Substitutions in a minibinder directed at a DUF2442 protein

The starting design is a helical minibinder of 91 residues, modelled against a DUF2442 domain-containing protein from an unclassified Hydrogenophaga. All structures and binding outcomes described here are computational predictions, and none comes from experimental measurement.

Target sequence: MLMDAENMVLERPSTALPDFPDSQYRVSVWFERDRKNITLESPTGEEIACLWDDEVDEAIEDGFLERPRHPRPSAADWKPKVLAFARSKSLIA

Starting binder sequence: MSEEERIRKLYEQLLKDEEAAKKLAEKIESEFIKKEILQLIGFAEDVIEPYKEFESGKMSEEEMLDWLEHFEKVQAETVQEVKEYEALLNQ

Folding the sequences together gives this model.
């Protein structure tokens, strides 16, 4: 996922956890060569979580994410698990 | 149509769709954005080796179809992400 770099989110939002229908969250998955990224965004454009490289591998080893059967996982397949992971870390409601 | 012929057509369609997407992406004026998008689009290469294994008989039709259906899904997701990025730039 590419984001507008001039997005107004320069500081963490305050204390309330994002609480949107699951369908409104955006999960992007980028696996390329030696880099892995998973990003979770709210429908308002706020970046809720961003996992890179070893963080992605650790989530897979810990069982939060599925071990991929192909070089690139589908974001749609992983979205439910990413949301469950975010809830387990109190990043969303 | 035989499953082998269907598999070959699916593989060829993936390659054609990727080339078409790359040609559209080359029209992007920003070199930075173009580079990012071209990297996203370049996933047909992930199926070249599996397809060679299928042709040589090392991979079953069922397994090859799993690869092709998976990457058709991934390709559609990538195209949707590119479209959403373009929409954000117009805001």
């Amino acid at each position: 996922m590419l984001m507008d770099a001039e997005n107004m989110v320069l500081e963490r939002p305050s204390t309330a956890l994002p609480d949107f229908p699951d369908s409104q969250y955006r999960v992007s998955v980028w696996f390329e060569r030696d880099r892995k990224n998973i990003t979770l965004e709210s429908p308002t454009g706020e970046e809720i979580a961003c996992l890179w490289d070893d963080e992605v591998d650790e989530a897979i080893e810990d069982g939060f994410l599925e071990r991929p059967r192909h070089p690139r996982p589908s974001a749609a397949d992983w979205k439910p698990k990413v949301l469950a992971f975010a809830r387990s870390k109190s990043l969303i409601a | 149509m035989s499953e082998e012929e269907r598999i070959r057509k699916l593989y060829e369609q993936l390659l054609k769709d990727e080339e078409a997407a790359k040609k559209l992406a080359e029209k992007i004026e920003s070199e930075f954005i173009k580079k990012e998008i071209l990297q996203l689009i370049g996933f047909a290469e992930d199926v070249i080796e599996p397809y060679k294994e299928f042709e040589s008989g090392k991979m079953s039709e069922e397994e090859m179809l799993d690869w092709l259906e998976h990457f058709e899904k991934v390709q559609a997701e990538t195209v949707q992400e590119v479209k959403e990025y373009e929409a954000l730039l117009n805001q």

The binder's second and third helices lie against a target loop running from R69 to S74 and the short helix that follows. From helix 2, F43 rests against target R72, D46 forms a salt bridge with it, and the backbone at L40 and G42 accepts its hydrogen bonds; L40 also touches target W30. On helix 3, binder residues D66, W67, H70, F71, K73, V74 and E77 follow the target from R69 to D77. Each candidate is built from, and compared with, the best design so far, called the reference.

The first candidate combines E to Q at position 36 with F to L at position 71, and predicted binding is weakened relative to the reference. Binder E36 has no steady target contact, whereas F71 lies against target H70, P71 and R72. The variant cannot be placed reliably. Leucine may cover that stretch less well than an aromatic ring, although the two substitutions are not separated.

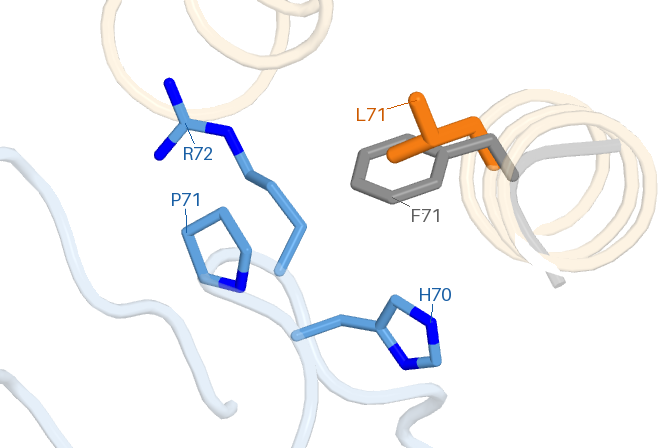
F to L at binder position 71 beside target H70, P71 and R72, with the old side chain in gray, the new one in orange and target residues in blue. In every panel, a dashed line is a polar contact in that particular model; a bond that most other predictions lack is treated as absent in the text.

For the variant with P to A at position 50, we would expect binding to be weaker than that of the reference. This helix 2 proline makes no consistent contact with the target, and the alanine variant yields no dependable binding mode. The contacts do not explain the result.

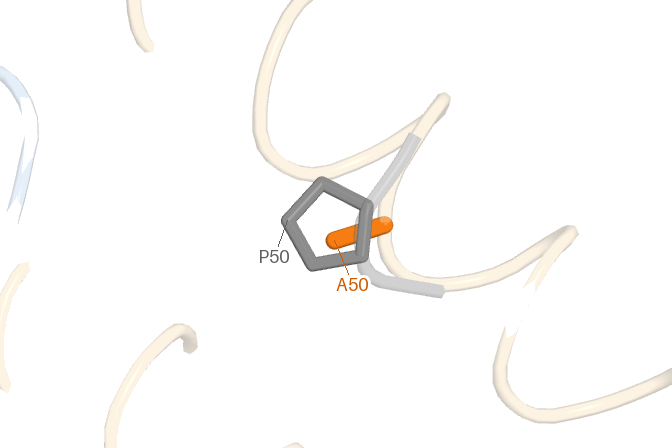
P to A at binder position 50, laid onto the earlier design's pose, with no target residue close enough to be drawn.

With D to E at position 46 and E to L at position 77, the binder is expected to bind much less tightly. Binder D46 touches target P71 and pairs with R72, while E77 hydrogen bonds to target S74 and the backbone of A75 and A76. No trustworthy pose emerges. Glutamate keeps the charge at 46 but lengthens its reach, and leucine at 77 has no side-chain hydrogen-bonding groups; either could be responsible.

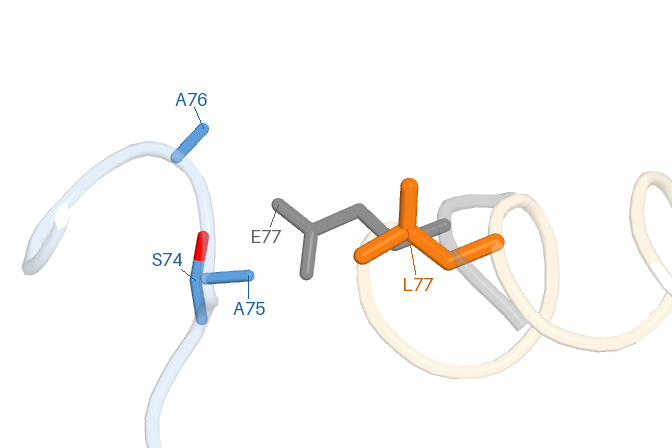
E to L at binder position 77, laid onto the earlier design's pose, with target S74, A75 and A76.

The next substitution is K to E at position 73, and predicted binding is greatly weakened. Binder K73 lies against target S74 and forms a salt bridge with target D77. The variant's placement is uncertain, but reversing the charge would plausibly turn that attraction into repulsion.

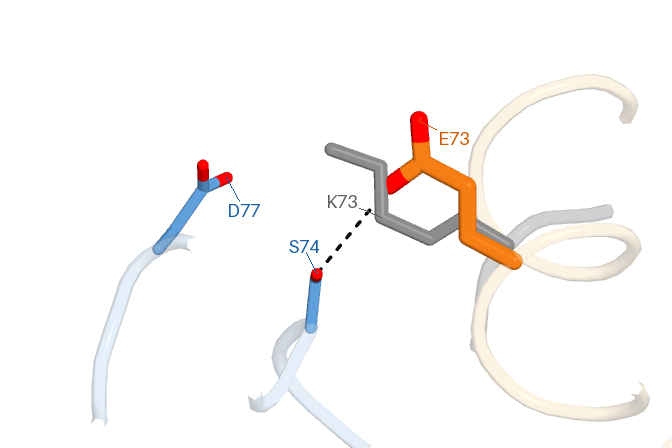
K to E at binder position 73, with target S74 and D77.

For K to F at position 73, we would expect binding to be far weaker than that of the reference. Again no reliable complex is obtained. Phenylalanine brings no negative charge, so repulsion cannot account for both results. What the two replacements share is the loss of a flexible, positive partner for target D77.

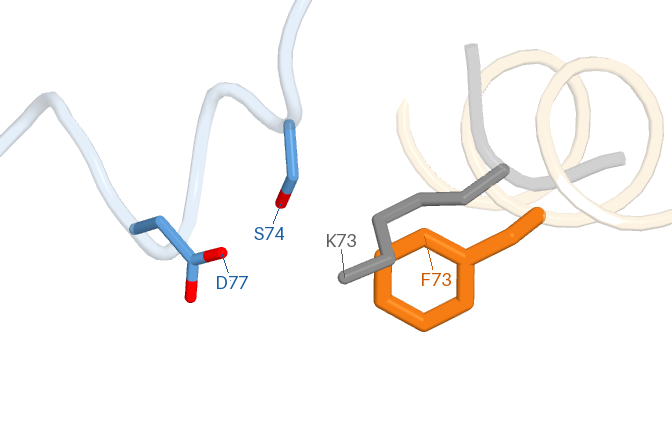
K to F at binder position 73, with target S74 and D77.

With E to A at position 36 and F to I at position 43, the binder is expected to bind about as tightly as the reference. Position 36 remains without a steady partner, and isoleucine only grazes target R72, where phenylalanine lay against it. Binder G42 and F71 lose their contacts with R72, and K35 replaces L40 against target W30. The ring at 43 thus appears dispensable, but the reference is retained.

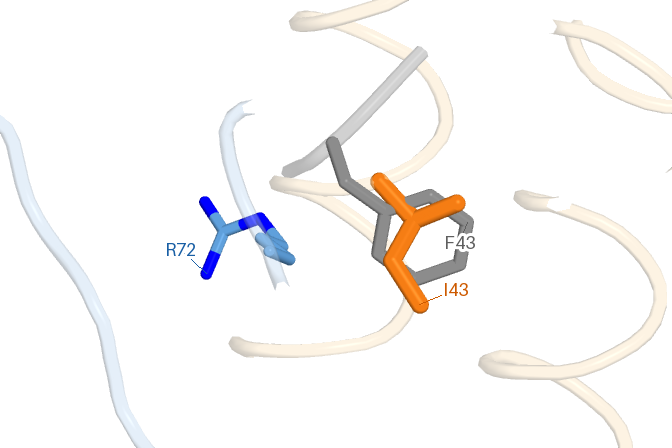
F to I at binder position 43, with target R72.

The following candidate pairs E to N at position 77 with Y to S at position 85, and predicted binding is sharply weakened. Binder Y85 has no lasting target contact, and the variant has no well-defined pose. Asparagine is polar, but shorter than glutamate and uncharged, so it may fail to hold target S74, A75 and A76. An effect of losing the tyrosine cannot be excluded.

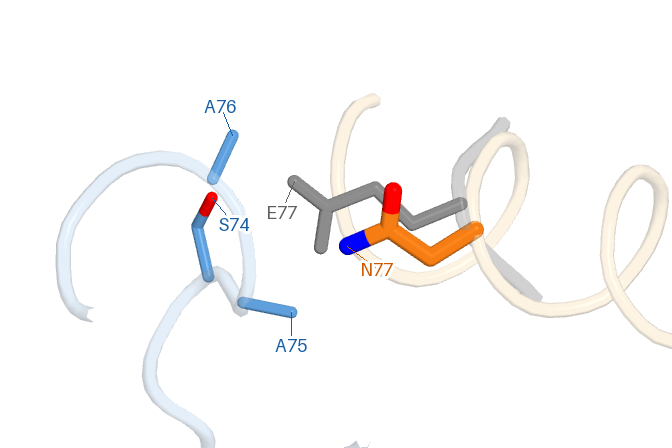
E to N at binder position 77, laid onto the earlier design's pose, with target S74, A75 and A76.

For the variant with D to Y at position 46 and E to Y at position 77, we would expect weaker binding than for the reference. Bulky neutral rings replace both the carboxylate that pairs with target R72 and the one that engages target S74 to A76. The variant cannot be positioned with confidence, and the cost cannot be divided between the sites.

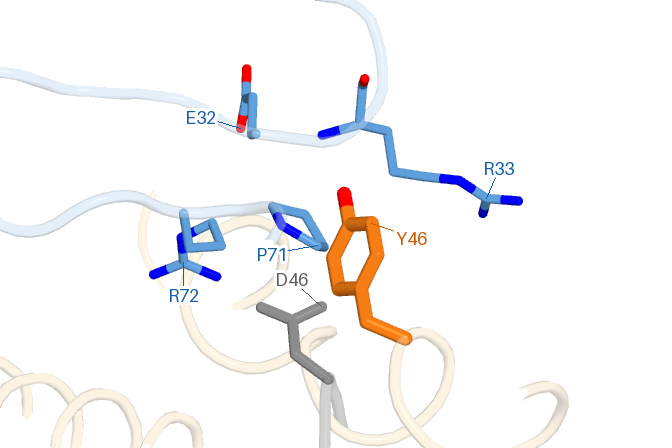
D to Y at binder position 46, with target E32, R33, P71 and R72.

With F to V at position 43 and H to N at position 70, the binder is expected to bind much more tightly. Valine still rests against target R72. The binder's histidine touched target H70, P73 and S74 and hydrogen bonded to the backbone of R72; asparagine keeps that bond, stays against H70 and P73, and now bonds to the backbone of S74. A compact amide, able both to donate and to accept, plausibly suits this exposed main chain. The pose shifts, separating binder L40 from target W30 and binder F71 from target P71, and breaking the G42 bond to R72. Neither substitution can be credited alone, and both pass into the new reference.

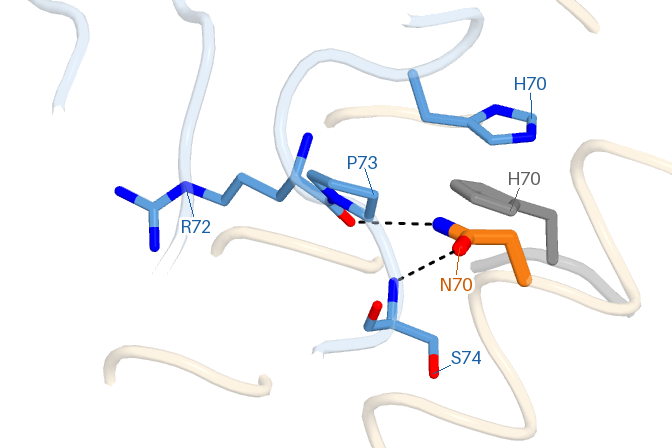
H to N at binder position 70, with target H70, R72, P73 and S74.

On this background, P to A at position 50 is tried again, and predicted binding is improved relative to the reference. Alanine has no steady target contact either, but the backbone of binder G42 regains its hydrogen bond to target R72. Removing a proline may let helix 2 settle differently. Since the same substitution was unfavorable in the starting design, any benefit seems to depend on the surrounding sequence or pose. A50 joins V43 and N70 in the reference.

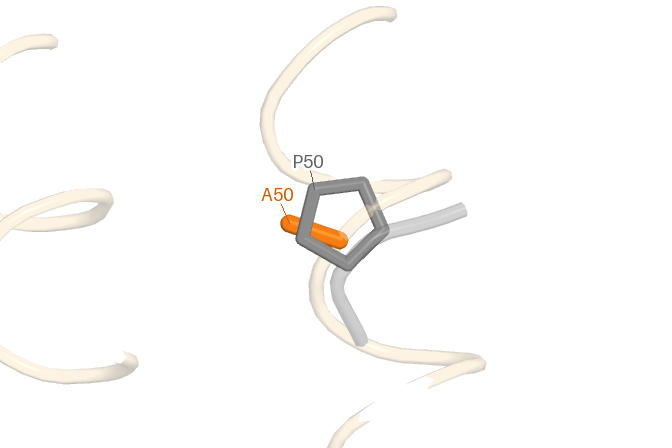
P to A at binder position 50, with no target residue near enough to be shown.

For N to G at position 70, we would expect binding to be far weaker than that of the reference. No dependable pose is found. Glycine removes the amide that bonds to the backbone of target R72 and S74, along with the surface that meets target H70 and P73, and it may also loosen helix 3.

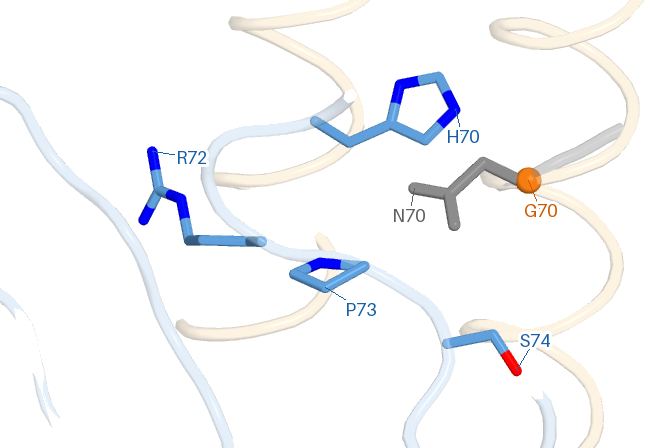
N to G at binder position 70, laid onto the earlier design's pose, with target H70, R72, P73 and S74.

With V to T at position 43 and V to S at position 74, the binder is expected to bind much less tightly. The valines rested against target R72 and S74 respectively; threonine now only brushes R72, and serine scarcely reaches P73 and S74. Binder E77 also loses its hold on target S74, and a new contact between binder F32 and target R26 does not compensate. Nonpolar packing at one or both positions probably helps seat the neighboring polar groups.

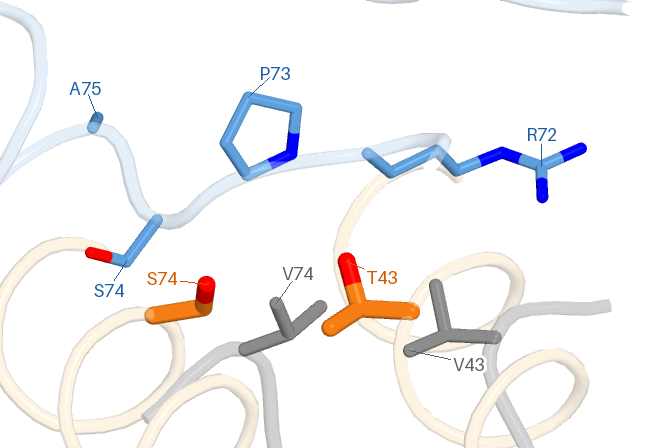
V to S at binder position 74 and V to T at position 43, with target R72, P73, S74 and A75.

The next substitution is W to S at position 67, and predicted binding is greatly weakened. The tryptophan lies across target H70 and P71, whereas serine makes only a glancing contact with H70. Made alone, this change suggests that a broad side chain is needed to cover the two target rings.

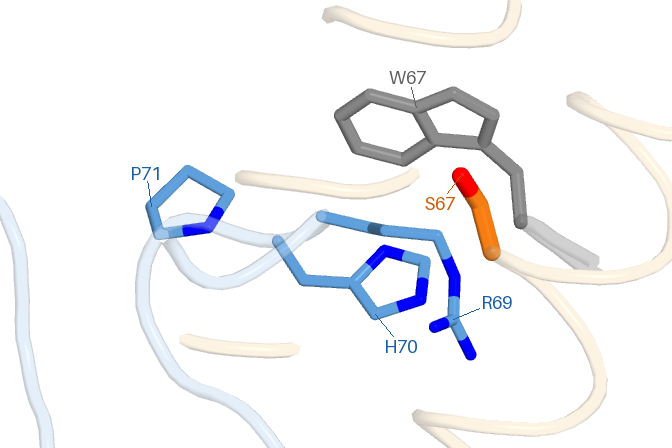
W to S at binder position 67, with target R69, H70 and P71.

For the variant with N to H at position 70 and E to K at position 81, we would expect far weaker binding than for the reference. Histidine resumes its original contacts, without the bond to the backbone of target S74. Binder E81, which forms a salt bridge with target R26 in the reference, gives way to a lysine that bonds to the backbone of target V27. New contacts from binder E36 to target S28, and from binder Q39 to target W30 and F31, do not rescue the design. Either lost interaction could explain the decline.

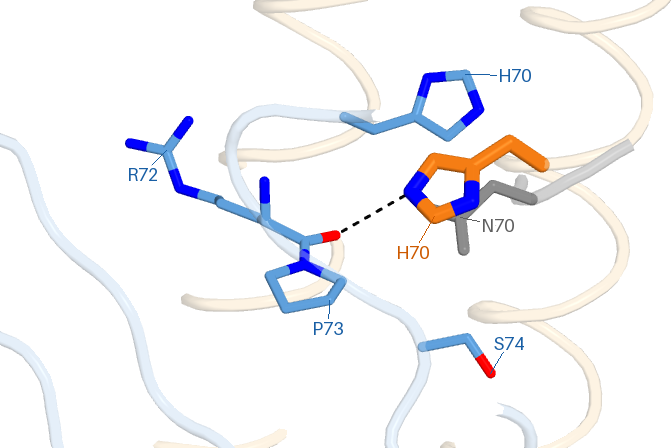
N to H at binder position 70, with target H70, R72, P73 and S74.

With K to E at position 73 and V to I at position 74, the binder is expected to bind much less tightly. Both original residues touch target S74, and the lysine also pairs with target D77. The variant has no reliable placement. The charge reversal was already costly alone in the starting design, so it is the likelier cause, and little can be concluded about isoleucine.

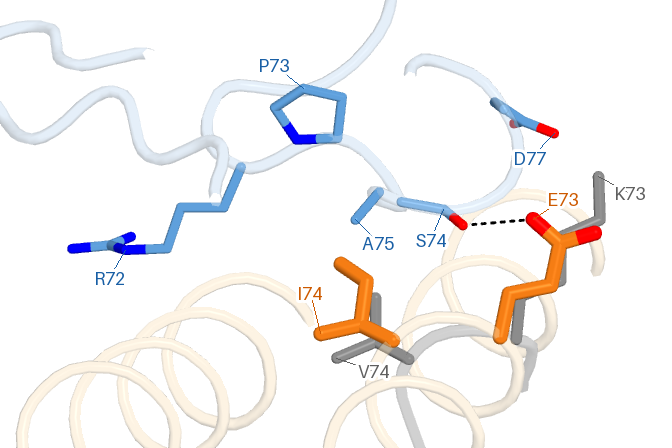
K to E at binder position 73 and V to I at position 74, with target R72, P73, S74, A75 and D77.

The substitution E to Y at position 77 is then made alone, and predicted binding is sharply weakened. Tyrosine still touches target A75 and A76, but gives up the hydrogen bonds to them and to S74, bonding instead to the backbone of target V27. The binder shifts, bringing its F32 against target R26, V27 and S28, while its N70 loses P73 and the backbone bonds to R72 and S74. The first backbone NH groups of a helix are natural partners for a carboxylate, which may explain why leucine, asparagine and tyrosine all appear in poorer candidates.

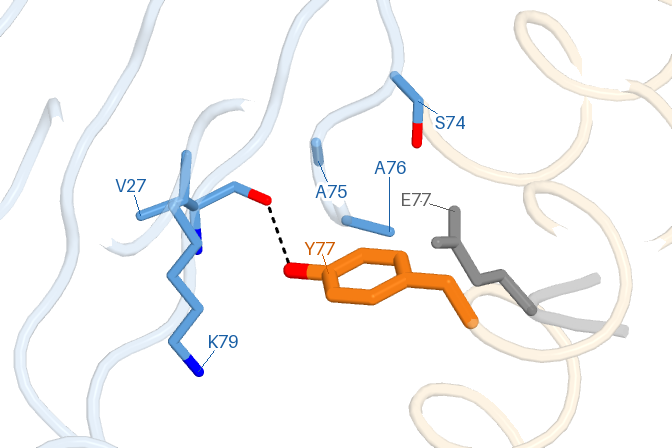
E to Y at binder position 77, with target V27, S74, A75, A76 and K79.

For N to E at position 70, we would expect binding to be far weaker than that of the reference. The variant cannot be placed convincingly. Glutamate is longer than asparagine, carries a charge and cannot donate a hydrogen bond, so it probably cannot reproduce the fit to the backbone of target R72 and S74.

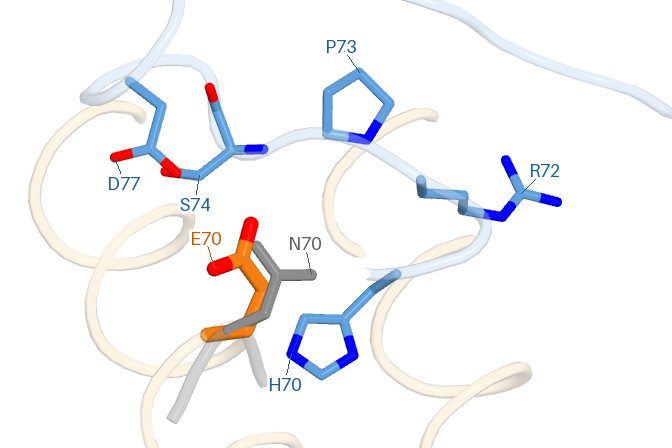
N to E at binder position 70, with target H70, R72, P73, S74 and D77.

The best design overall therefore carries F to V at position 43, P to A at position 50 and H to N at position 70. Its interface is modelled with confidence, and its predicted binding is far better than that of the starting design.

Final binder sequence: MSEEERIRKLYEQLLKDEEAAKKLAEKIESEFIKKEILQLIGVAEDVIEAYKEFESGKMSEEEMLDWLENFEKVQAETVQEVKEYEALLNQ

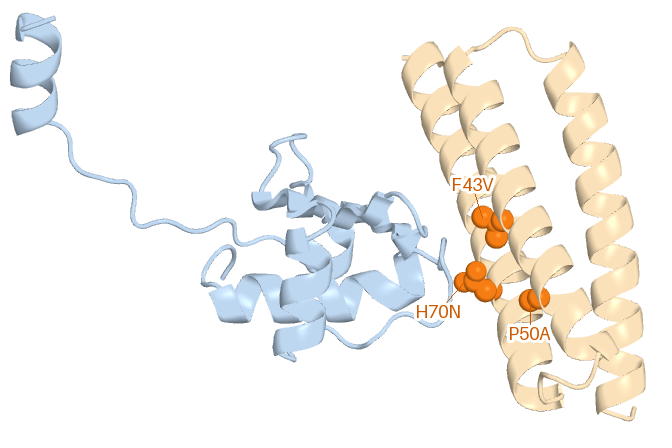
The whole final complex, with the target in pale blue, the binder in pale orange and the side chains that differ from the start as orange spheres.

The predictions favor a binder that follows the target from R69 to D77 and satisfies its exposed backbone. On helix 3, this means asparagine at 70 for the main chain of target R72 and S74, glutamate at 77 for target S74 to A76, a positive side chain at 73 for target D77, and a large aromatic at 67 over target H70 and P71. The preferred design also has valines at 43 and 74, against target R72 and S74, and alanine at 50, which helps only in the presence of V43 and N70. Binder D46, D66, and E81 with E84 meet target R72, R69 and R26 respectively, although none of these acids is tested alone. The predictions argue against removing the positive charge at 73, replacing the carboxylate at 77, shrinking 67, placing glycine or glutamate at 70, or making both valines polar. New contacts with the target between R26 and F31 do not make up for a poorer fit to the loop.